Q: The target is an HPt domain-containing protein from Eubacteriales: MNLEELAGTIQMDLQGTLARFGGSRALLVRFLKKFPQDTTFETLKEAVAAGDDATVERAAHTLKGVAANLGLEPVRAGSDALVTAVRTGRQAEIPALFETLRADYEAAGTAIAALAE

The starting binder is a nanobody, numbered sequentially along its chain: QVQLQESGGGLVQAGGSLRLSCAASGTVKGFYVMGWYRQAPGKQREWVAGIDTEGKRLYADFVKGRFTISRDNAKNTVFLQMNSLKPEDTAVYYCNREYIDDYGLQSPWGKGTQVTVSS

Computed backbone of the complex, before any changes:
Amino acid sequence: MNLEELAGTIQMDLQGTLARFGGSRALLVRFLKKFPQDTTFETLKEAVAAGDDATVERAAHTLKGVAANLGLEPVRAGSDALVTAVRTGRQAEIPALFETLRADYEAAGTAIAALAE
Amino acid sequence: QVQLQESGGGLVQAGGSLRLSCAASGTVKGFYVMGWYRQAPGKQREWVAGIDTEGKRLYADFVKGRFTISRDNAKNTVFLQMNSLKPEDTAVYYCNREYIDDYGLQSPWGKGTQVTVSS
């Protein structure tokens, strides 16, 4: 799988994402390969299970920012939904929103693992 | 805030060599790539080379083995050895340290150092 195929799989704006990395495919690939090793998602998962809404908001906000810069749009959108749910008092929606985010996060991780560039 | 200072630019004839240095101050926790961009007049800034926190060296395709990035033991200074220089390499070379934190993608860079390659 190359960057173009990855972008098709996860709905990445490849040109806009590359521009953030100075047009460098190598730099973007290096940061993408580091994404699954970040512990933010595990922190978020534990916070959701514990009902720790303050930690849910902080971890989701961090994941949103990382995903946005890496062009991981489904992960960005799912993370944003969690932040919004906490900020607007819709805590009852958090478990379902997290399950949607988990699926998108795992799909991104699988696609990144298949990236051969 | 990360502060970056480049040095080592200058005028050199085609086929010659230059060694650029960049000293960084400030601490970045976690993963980052430190390296070099360049910008020629009328062109967009383009990435040249970098070295990450794990010591992996990355190069743009146009380098083709002519440039080598390295880092001191303290990981505060990176060097770009530029050999077999061509007039096309004429540009301002900017050191940068790229990382993602809670505020997003950060890419501080220095003031730049001019490299001029005459034919």
């Amino acid at each position: 799988m190359n960057l173009e195929e990855l972008a098709g799989t996860i709905q990445m704006d490849l040109q806009g994402t590359l521009a953030r990395f100075g047009g460098s495919r190598a730099l973007l690939v290096r940061f993408l390969k580091k994404f699954p090793q970040d512990t933010t998602f595990e922190t978020l998962k534990e916070a959701v299970a514990a009902g720790d809404d303050a930690t849910v908001e902080r971890a989701a906000h961090t994941l949103k920012g990382v995903a946005a810069n890496l062009g991981l749009e489904p992960v960005r959108a799912g993370s944003d939904a969690l932040v919004t749910a906490v900020r607007t008092g819709r805590q009852a929606e958090i478990p379902a929103l997290f399950e949607t985010l988990r699926a998108d996060y795992e799909a991104a991780g699988t696609a990144i693992a298949a990236l051969a560039e | 805030q990360v502060q970056l200072q480049e040095s080592g630019g200058g005028l050199v004839q085609a086929g010659g060599s230059l060694r650029l240095s960049c000293a960084a101050s400030g601490t970045v926790k976690g993963f980052y790539v430190m390296g070099w961009y360049r910008q020629a007049p009328g062109k967009q800034r383009e990435w040249v080379a970098g070295i990450d926190t794990e010591g992996k060296r990355l190069y743009a395709d146009f380098v083709k083995g002519r440039f080598t990035i390295s880092r001191d033991n303290a990981k505060n200074t990176v060097f770009l050895q530029m050999n077999s220089l061509k007039p096309e390499d004429t540009a301002v070379y900017y050191c940068n340290r790229e990382y993602i934190d809670d505020y997003g993608l950060q890419s501080p860079w220095g003031k730049g150092t001019q490299v001029t390659v005459s034919s």

A: All structures and binding outcomes here are computed predictions, not experimental measurements.

Q: What do D52L in the nanobody's CDR2 and Y99R in CDR3 do?

A: They are predicted to diminish binding sharply. The binder's Asp52 forms a salt bridge with the target's Arg30, which uncharged leucine cannot do, while Tyr99 only grazes the target's Phe31. Losing the bridge is a plausible cause, but the variant has no reliable pose to inspect.

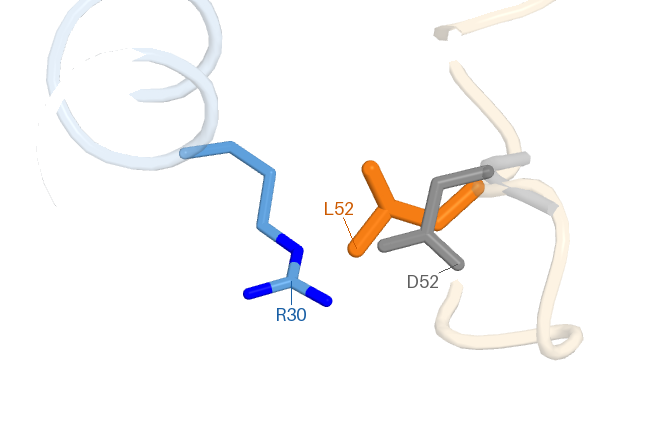
D52L near target Arg30, overlaid on the parent's pose, with the old side chain gray, the new one orange and target residues blue. These views use one predicted model apiece and draw its polar contacts as dashes; some don't hold up in repeat predictions, and the text doesn't count them.

Q: What about V33M in CDR1, with D52Y and E98V in CDR3?

A: This is a much poorer predicted binder, with no dependable placement. In the parent sequence, Val33 rests against target Leu27 and Phe31, and Glu98 against that same phenylalanine. Both change shape while Asp52 loses its charge, so the blame cannot be divided.

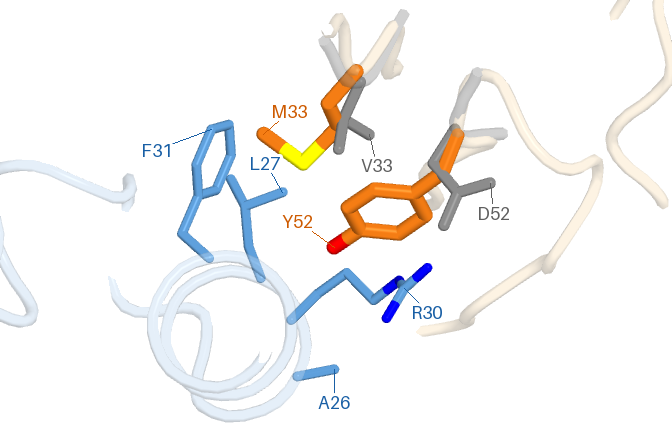
D52Y and V33M overlaid on the parent's pose, near target Leu27, Arg30 and Phe31.

Q: And D52E with I100Y in CDR3?

A: Predicted binding is far worse, and the pose is uncertain. Glutamate keeps the charge facing target Arg30 but reaches farther. Tyrosine brings a ring and hydroxyl to where Ile100 meets the target's nonpolar Phe31, Val66 and Leu70. Either could spoil the fit.

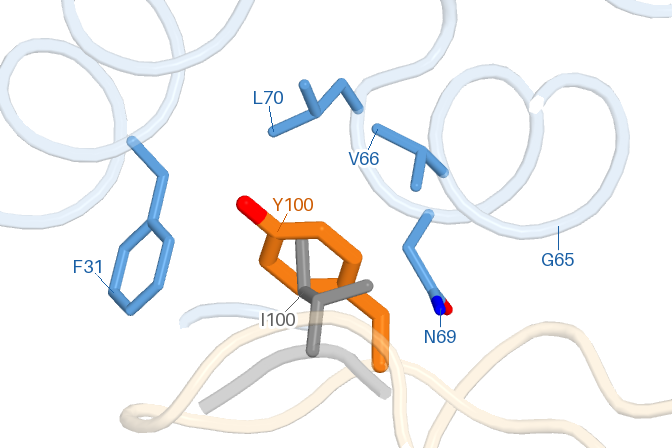
I100Y with target Phe31, Val66, Asn69 and Leu70.

Q: How does K56I in CDR2 fare with E98L and Y99W?

A: The trio is predicted to stabilize the complex and becomes the parent sequence. Where Glu98 meets target Phe31, Leu98 also reaches Phe21 and Leu27, a greasy patch that probably suits leucine better than a carboxylate. Ile56 has less contact with target Arg30 than lysine does, and Trp99 stays peripheral.

Elsewhere, Ile100 gains target Phe21 and Asn69, and Asp102 moves its hydrogen bond from target Thr62 to His61. The binder's Tyr37 leaves target Gly22, and Leu105 loses a backbone hydrogen bond to Asn69. No single mutation can claim the gain.

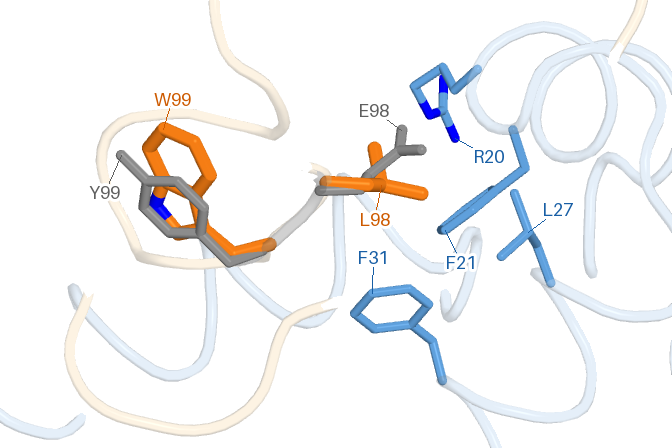
E98L and Y99W near target Phe21, Leu27 and Phe31.

Q: What follows from D52N and L58F, both in CDR2?

A: They are predicted to destabilize the complex severely, leaving no trustworthy pose. Asparagine resembles Asp52 in shape but has no charge to pair with target Arg30. Phenylalanine may also crowd the spot where Leu58 lies against target Ala26 and Arg30.

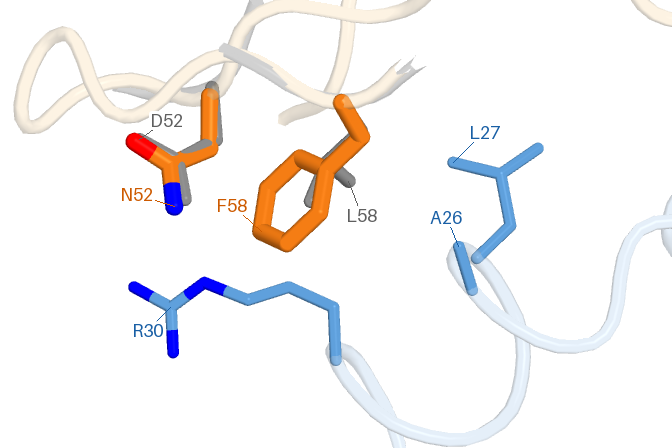
L58F and D52N overlaid on the parent's pose, near target Ala26, Leu27 and Arg30.

Q: Suppose the binder takes F31G in CDR1 and L58R?

A: It is predicted to bind far worse, and its position is unresolved. Glycine removes the ring that the binder's Phe31 sets against target Arg30, Phe31 and Lys34. Arginine at 58 would also put a positive charge beside Arg30, possibly repelling it.

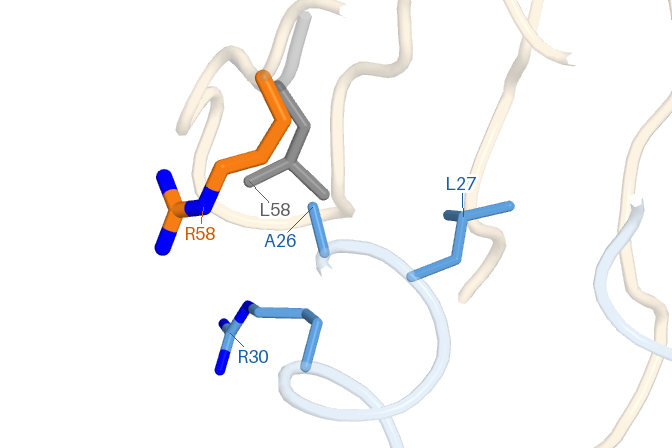
L58R overlaid on the parent's pose, near target Ala26, Leu27 and Arg30.

Q: What happens with L98F and L105F in CDR3?

A: The variant is a poorer predicted binder. Phe98 keeps target Leu27 and Phe31 but loses Phe21, while Phe105 keeps Phe21 and Asn69 but loses Arg20. The binder's Tyr37 gains a hydrogen bond to the backbone of target Phe21, yet Trp47 leaves Leu27, Ile100 leaves Phe21, and Asp102 no longer bonds to His61. The rings may be too bulky to nest as the leucines do.

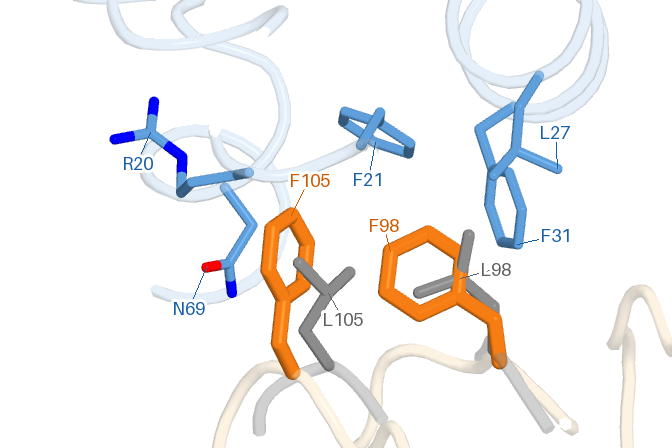
L98F and L105F among target Arg20, Phe21, Leu27, Phe31 and Asn69.

Q: And K29P with M34T in CDR1?

A: These are predicted to boost binding and are carried forward. Neither position touches the target consistently, before or after. Elsewhere, Leu58 gains target Leu27, Ile100 loses Phe21, and Asp102 leaves His61 to hydrogen-bond with Thr62 again. Proline might stiffen the loop, but the contacts do not explain the result.

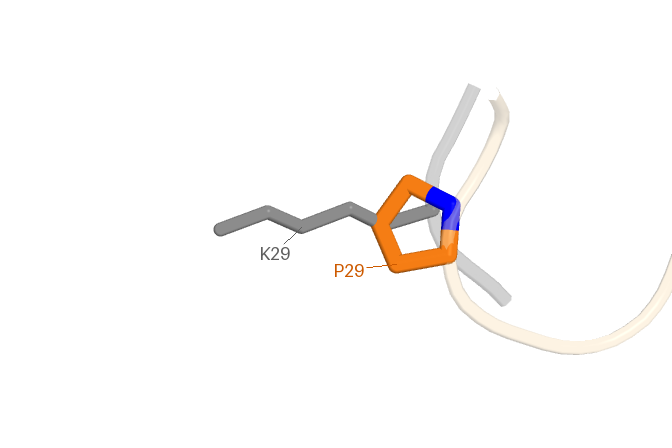
K29P, with no target residue close enough to draw.

Q: What is the effect of L58Y and I100Y?

A: Predicted binding diminishes greatly. Leu58 spans target Ala26, Leu27 and Arg30, whereas Tyr58 holds only Ala26. Tyr100 keeps target Val66 and Leu70 and exchanges Asn69 for Phe31. The binder's Trp47 shifts from target Ala26 to Gly22, Leu98 loses Leu27, and Asp102 loses its bond to Thr62. The tyrosines may be pushing the binder out of register.

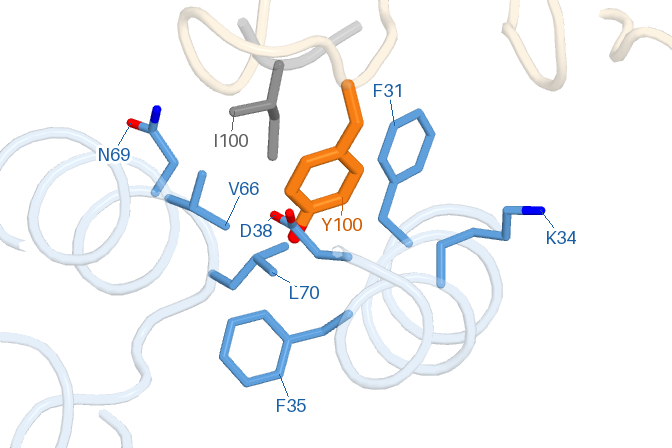
I100Y near target Phe31, Val66, Asn69 and Leu70.

Q: How about D52Q, L98I and I100A?

A: The result is a far poorer predicted binder with no credible pose. Glutamine cannot form the salt bridge to target Arg30, and isoleucine branches differently against Phe21, Leu27 and Phe31. Alanine is probably too short to cover target Val66, Asn69 and Leu70 as Ile100 does.

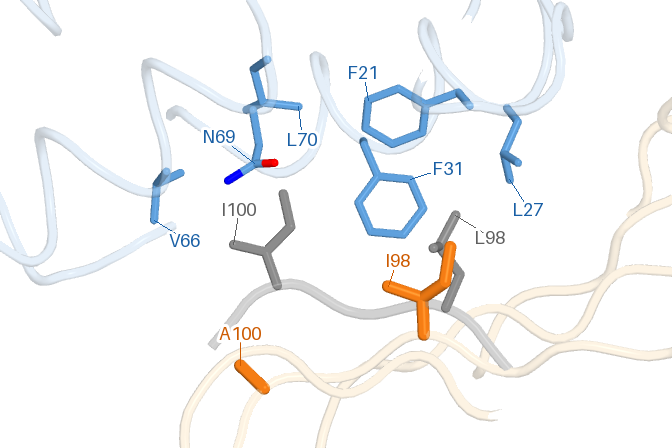
I100A and L98I overlaid on the parent's pose, near target Phe21, Leu27, Phe31, Val66 and Leu70.

Q: Where do I56E and W99Y lead?

A: To a variant predicted to bind worse. Ile56 leans on target Arg30 in the current parent sequence, but Glu56 hardly reaches it and forms no salt bridge despite its opposite charge. Either ring at 99 just brushes target Phe31. The reduced packing at 56 may matter, though it is not isolated.

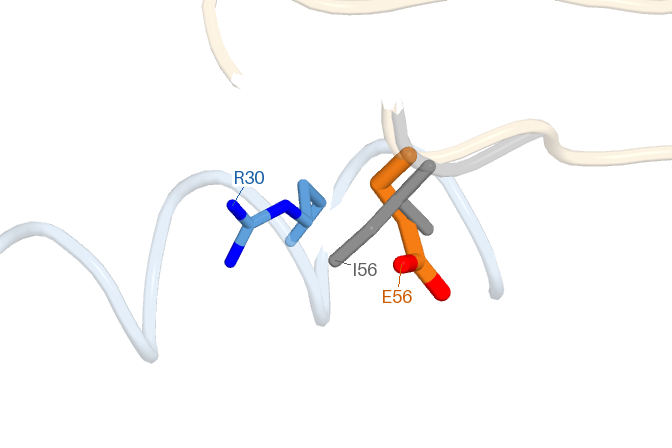
I56E beside target Arg30.

Q: What do L98K and I100F do?

A: They make a better predicted binder, which becomes the parent sequence. Phe100 retains isoleucine's contacts with target Val66, Asn69 and Leu70 and adds Phe31, plausibly filling that hydrophobic surface more fully. Lys98 keeps leucine's contacts with target Phe21, Leu27 and Phe31, presumably through its hydrocarbon stem. The predicted gain belongs to the pair, and comes despite Asp102 losing its bond to target Thr62 and Leu105 leaving Arg20.

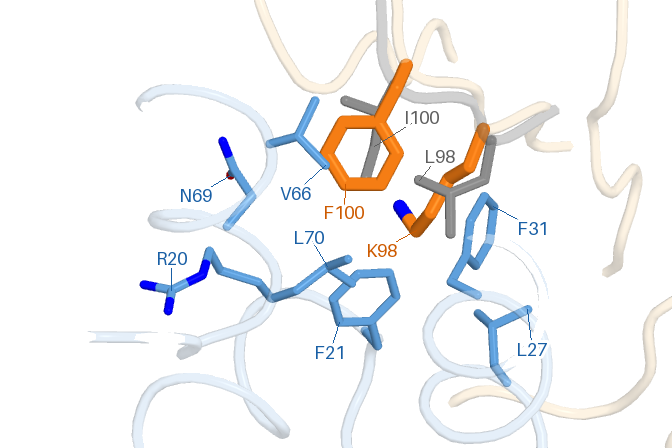
I100F and L98K among target Phe21, Leu27, Phe31, Val66, Asn69 and Leu70.

Q: And D52Y with E54Y in CDR2?

A: The complex is predicted to be strongly destabilized, with no settled pose. Asp52 pairs with target Arg30, and Glu54 with both Arg30 and Lys34. Tyrosines cannot make these salt bridges, which likely leaves the basic patch without partners.

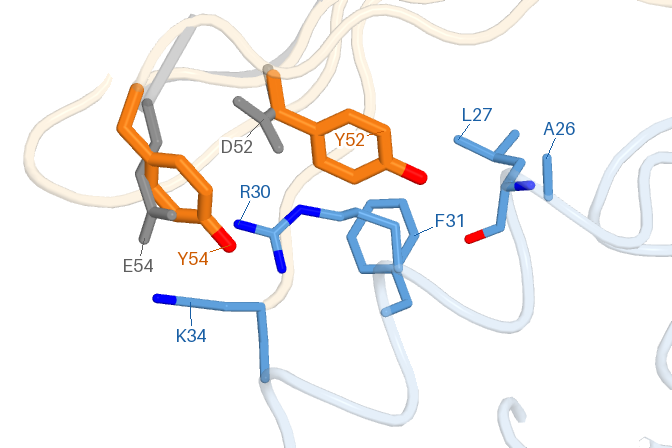
D52Y and E54Y overlaid on the parent's pose, near target Arg30 and Lys34.

Q: What about D52E, I56M and K98G?

A: Together they are predicted to bind much worse, and no convincing pose emerges. Glycine removes the side chain lying on target Phe21, Leu27 and Phe31, while the other mutations lengthen residues that meet Arg30. This again hints that charge alone is insufficient at 52, although the loss at 98 could account for the drop.

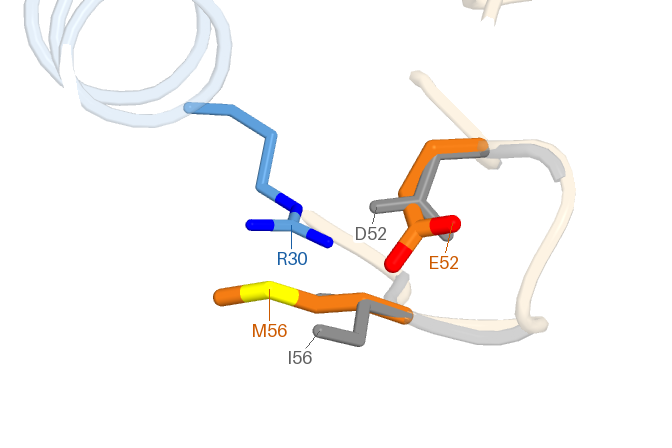
D52E and I56M overlaid on the parent's pose, beside target Arg30.

Q: How do V33I, F100S and D102S fare?

A: They are predicted to diminish binding heavily. Ile33 adds target Arg30 to valine's contacts, but Ser100 keeps only target Phe31, giving up Val66, Asn69 and Leu70. Position 102 trades a faint touch on target Thr62 for one on Val66. Leu105 also loses target Phe21 and Asn69, and Leu58 loses Leu27, suggesting that the binder loosens without a large hydrophobic residue at 100.

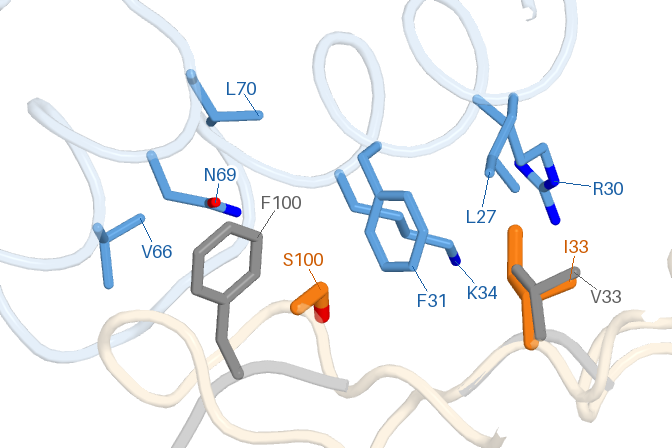
F100S and V33I near target Leu27, Arg30, Phe31, Val66 and Leu70.

Q: And D52H with L105M?

A: This is a much poorer predicted binder whose placement is unclear. Histidine offers target Arg30 no negative charge, and flexible methionine replaces the leucine resting on target Phe21 and Asn69. The missing salt bridge is the likelier cause.

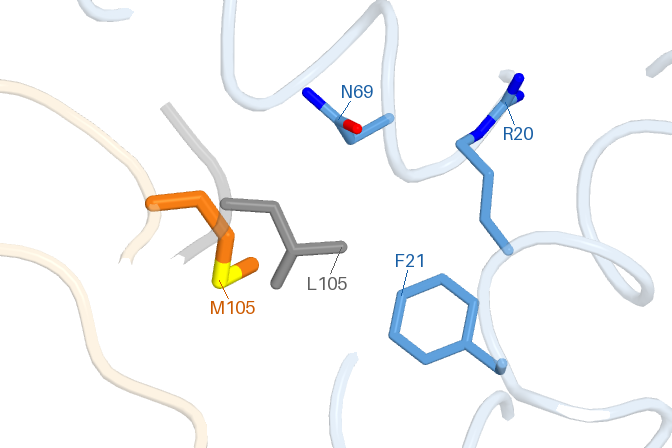
L105M overlaid on the parent's pose, near target Arg20, Phe21 and Asn69.

Q: Which design is best overall?

A: The one carrying K29P, M34T, K56I, E98K, Y99W and I100F, which is predicted to bind far better than the start and has a confidently modelled interface: QVQLQESGGGLVQAGGSLRLSCAASGTVPGFYVTGWYRQAPGKQREWVAGIDTEGIRLYADFVKGRFTISRDNAKNTVFLQMNSLKPEDTAVYYCNRKWFDDYGLQSPWGKGTQVTVSS

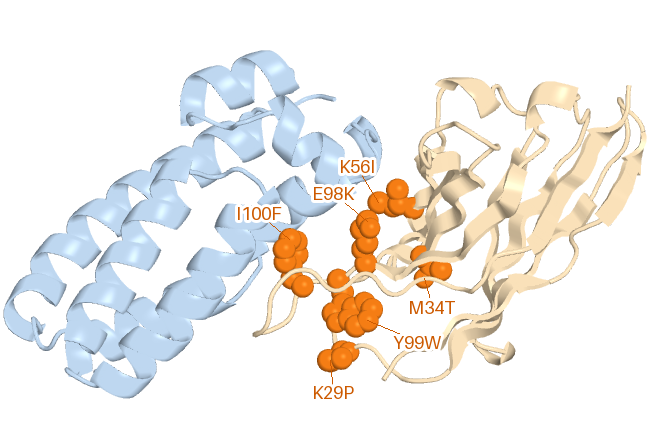
The final complex, with the target pale blue, the binder pale orange and side chains that differ from the start as orange spheres.

Q: What does this target want from a binder?

A: The predictions favor acidic residues, Asp52 and Glu54, facing the target's Arg30 and Lys34. Every variant replacing Asp52 loses a reliable pose, even with glutamate, though each carries other mutations too. Around those salt bridges, they favor nonpolar packing from the binder's Phe31, Ile56 and Leu58.

The target's Phe21, Leu27, Phe31, Val66 and Leu70 call for hydrocarbon cover: Val33, leucine or lysine at 98, phenylalanine at 100, and Leu105. Framework Trp47 rests on target Gly22 and Ser24 at the edge.

Judging from these combined mutations, the things to avoid are removing the acids, shrinking 31, 98 or 100, placing tyrosine at 100, putting a ring or positive charge at 58, and using phenylalanine at both 98 and 105.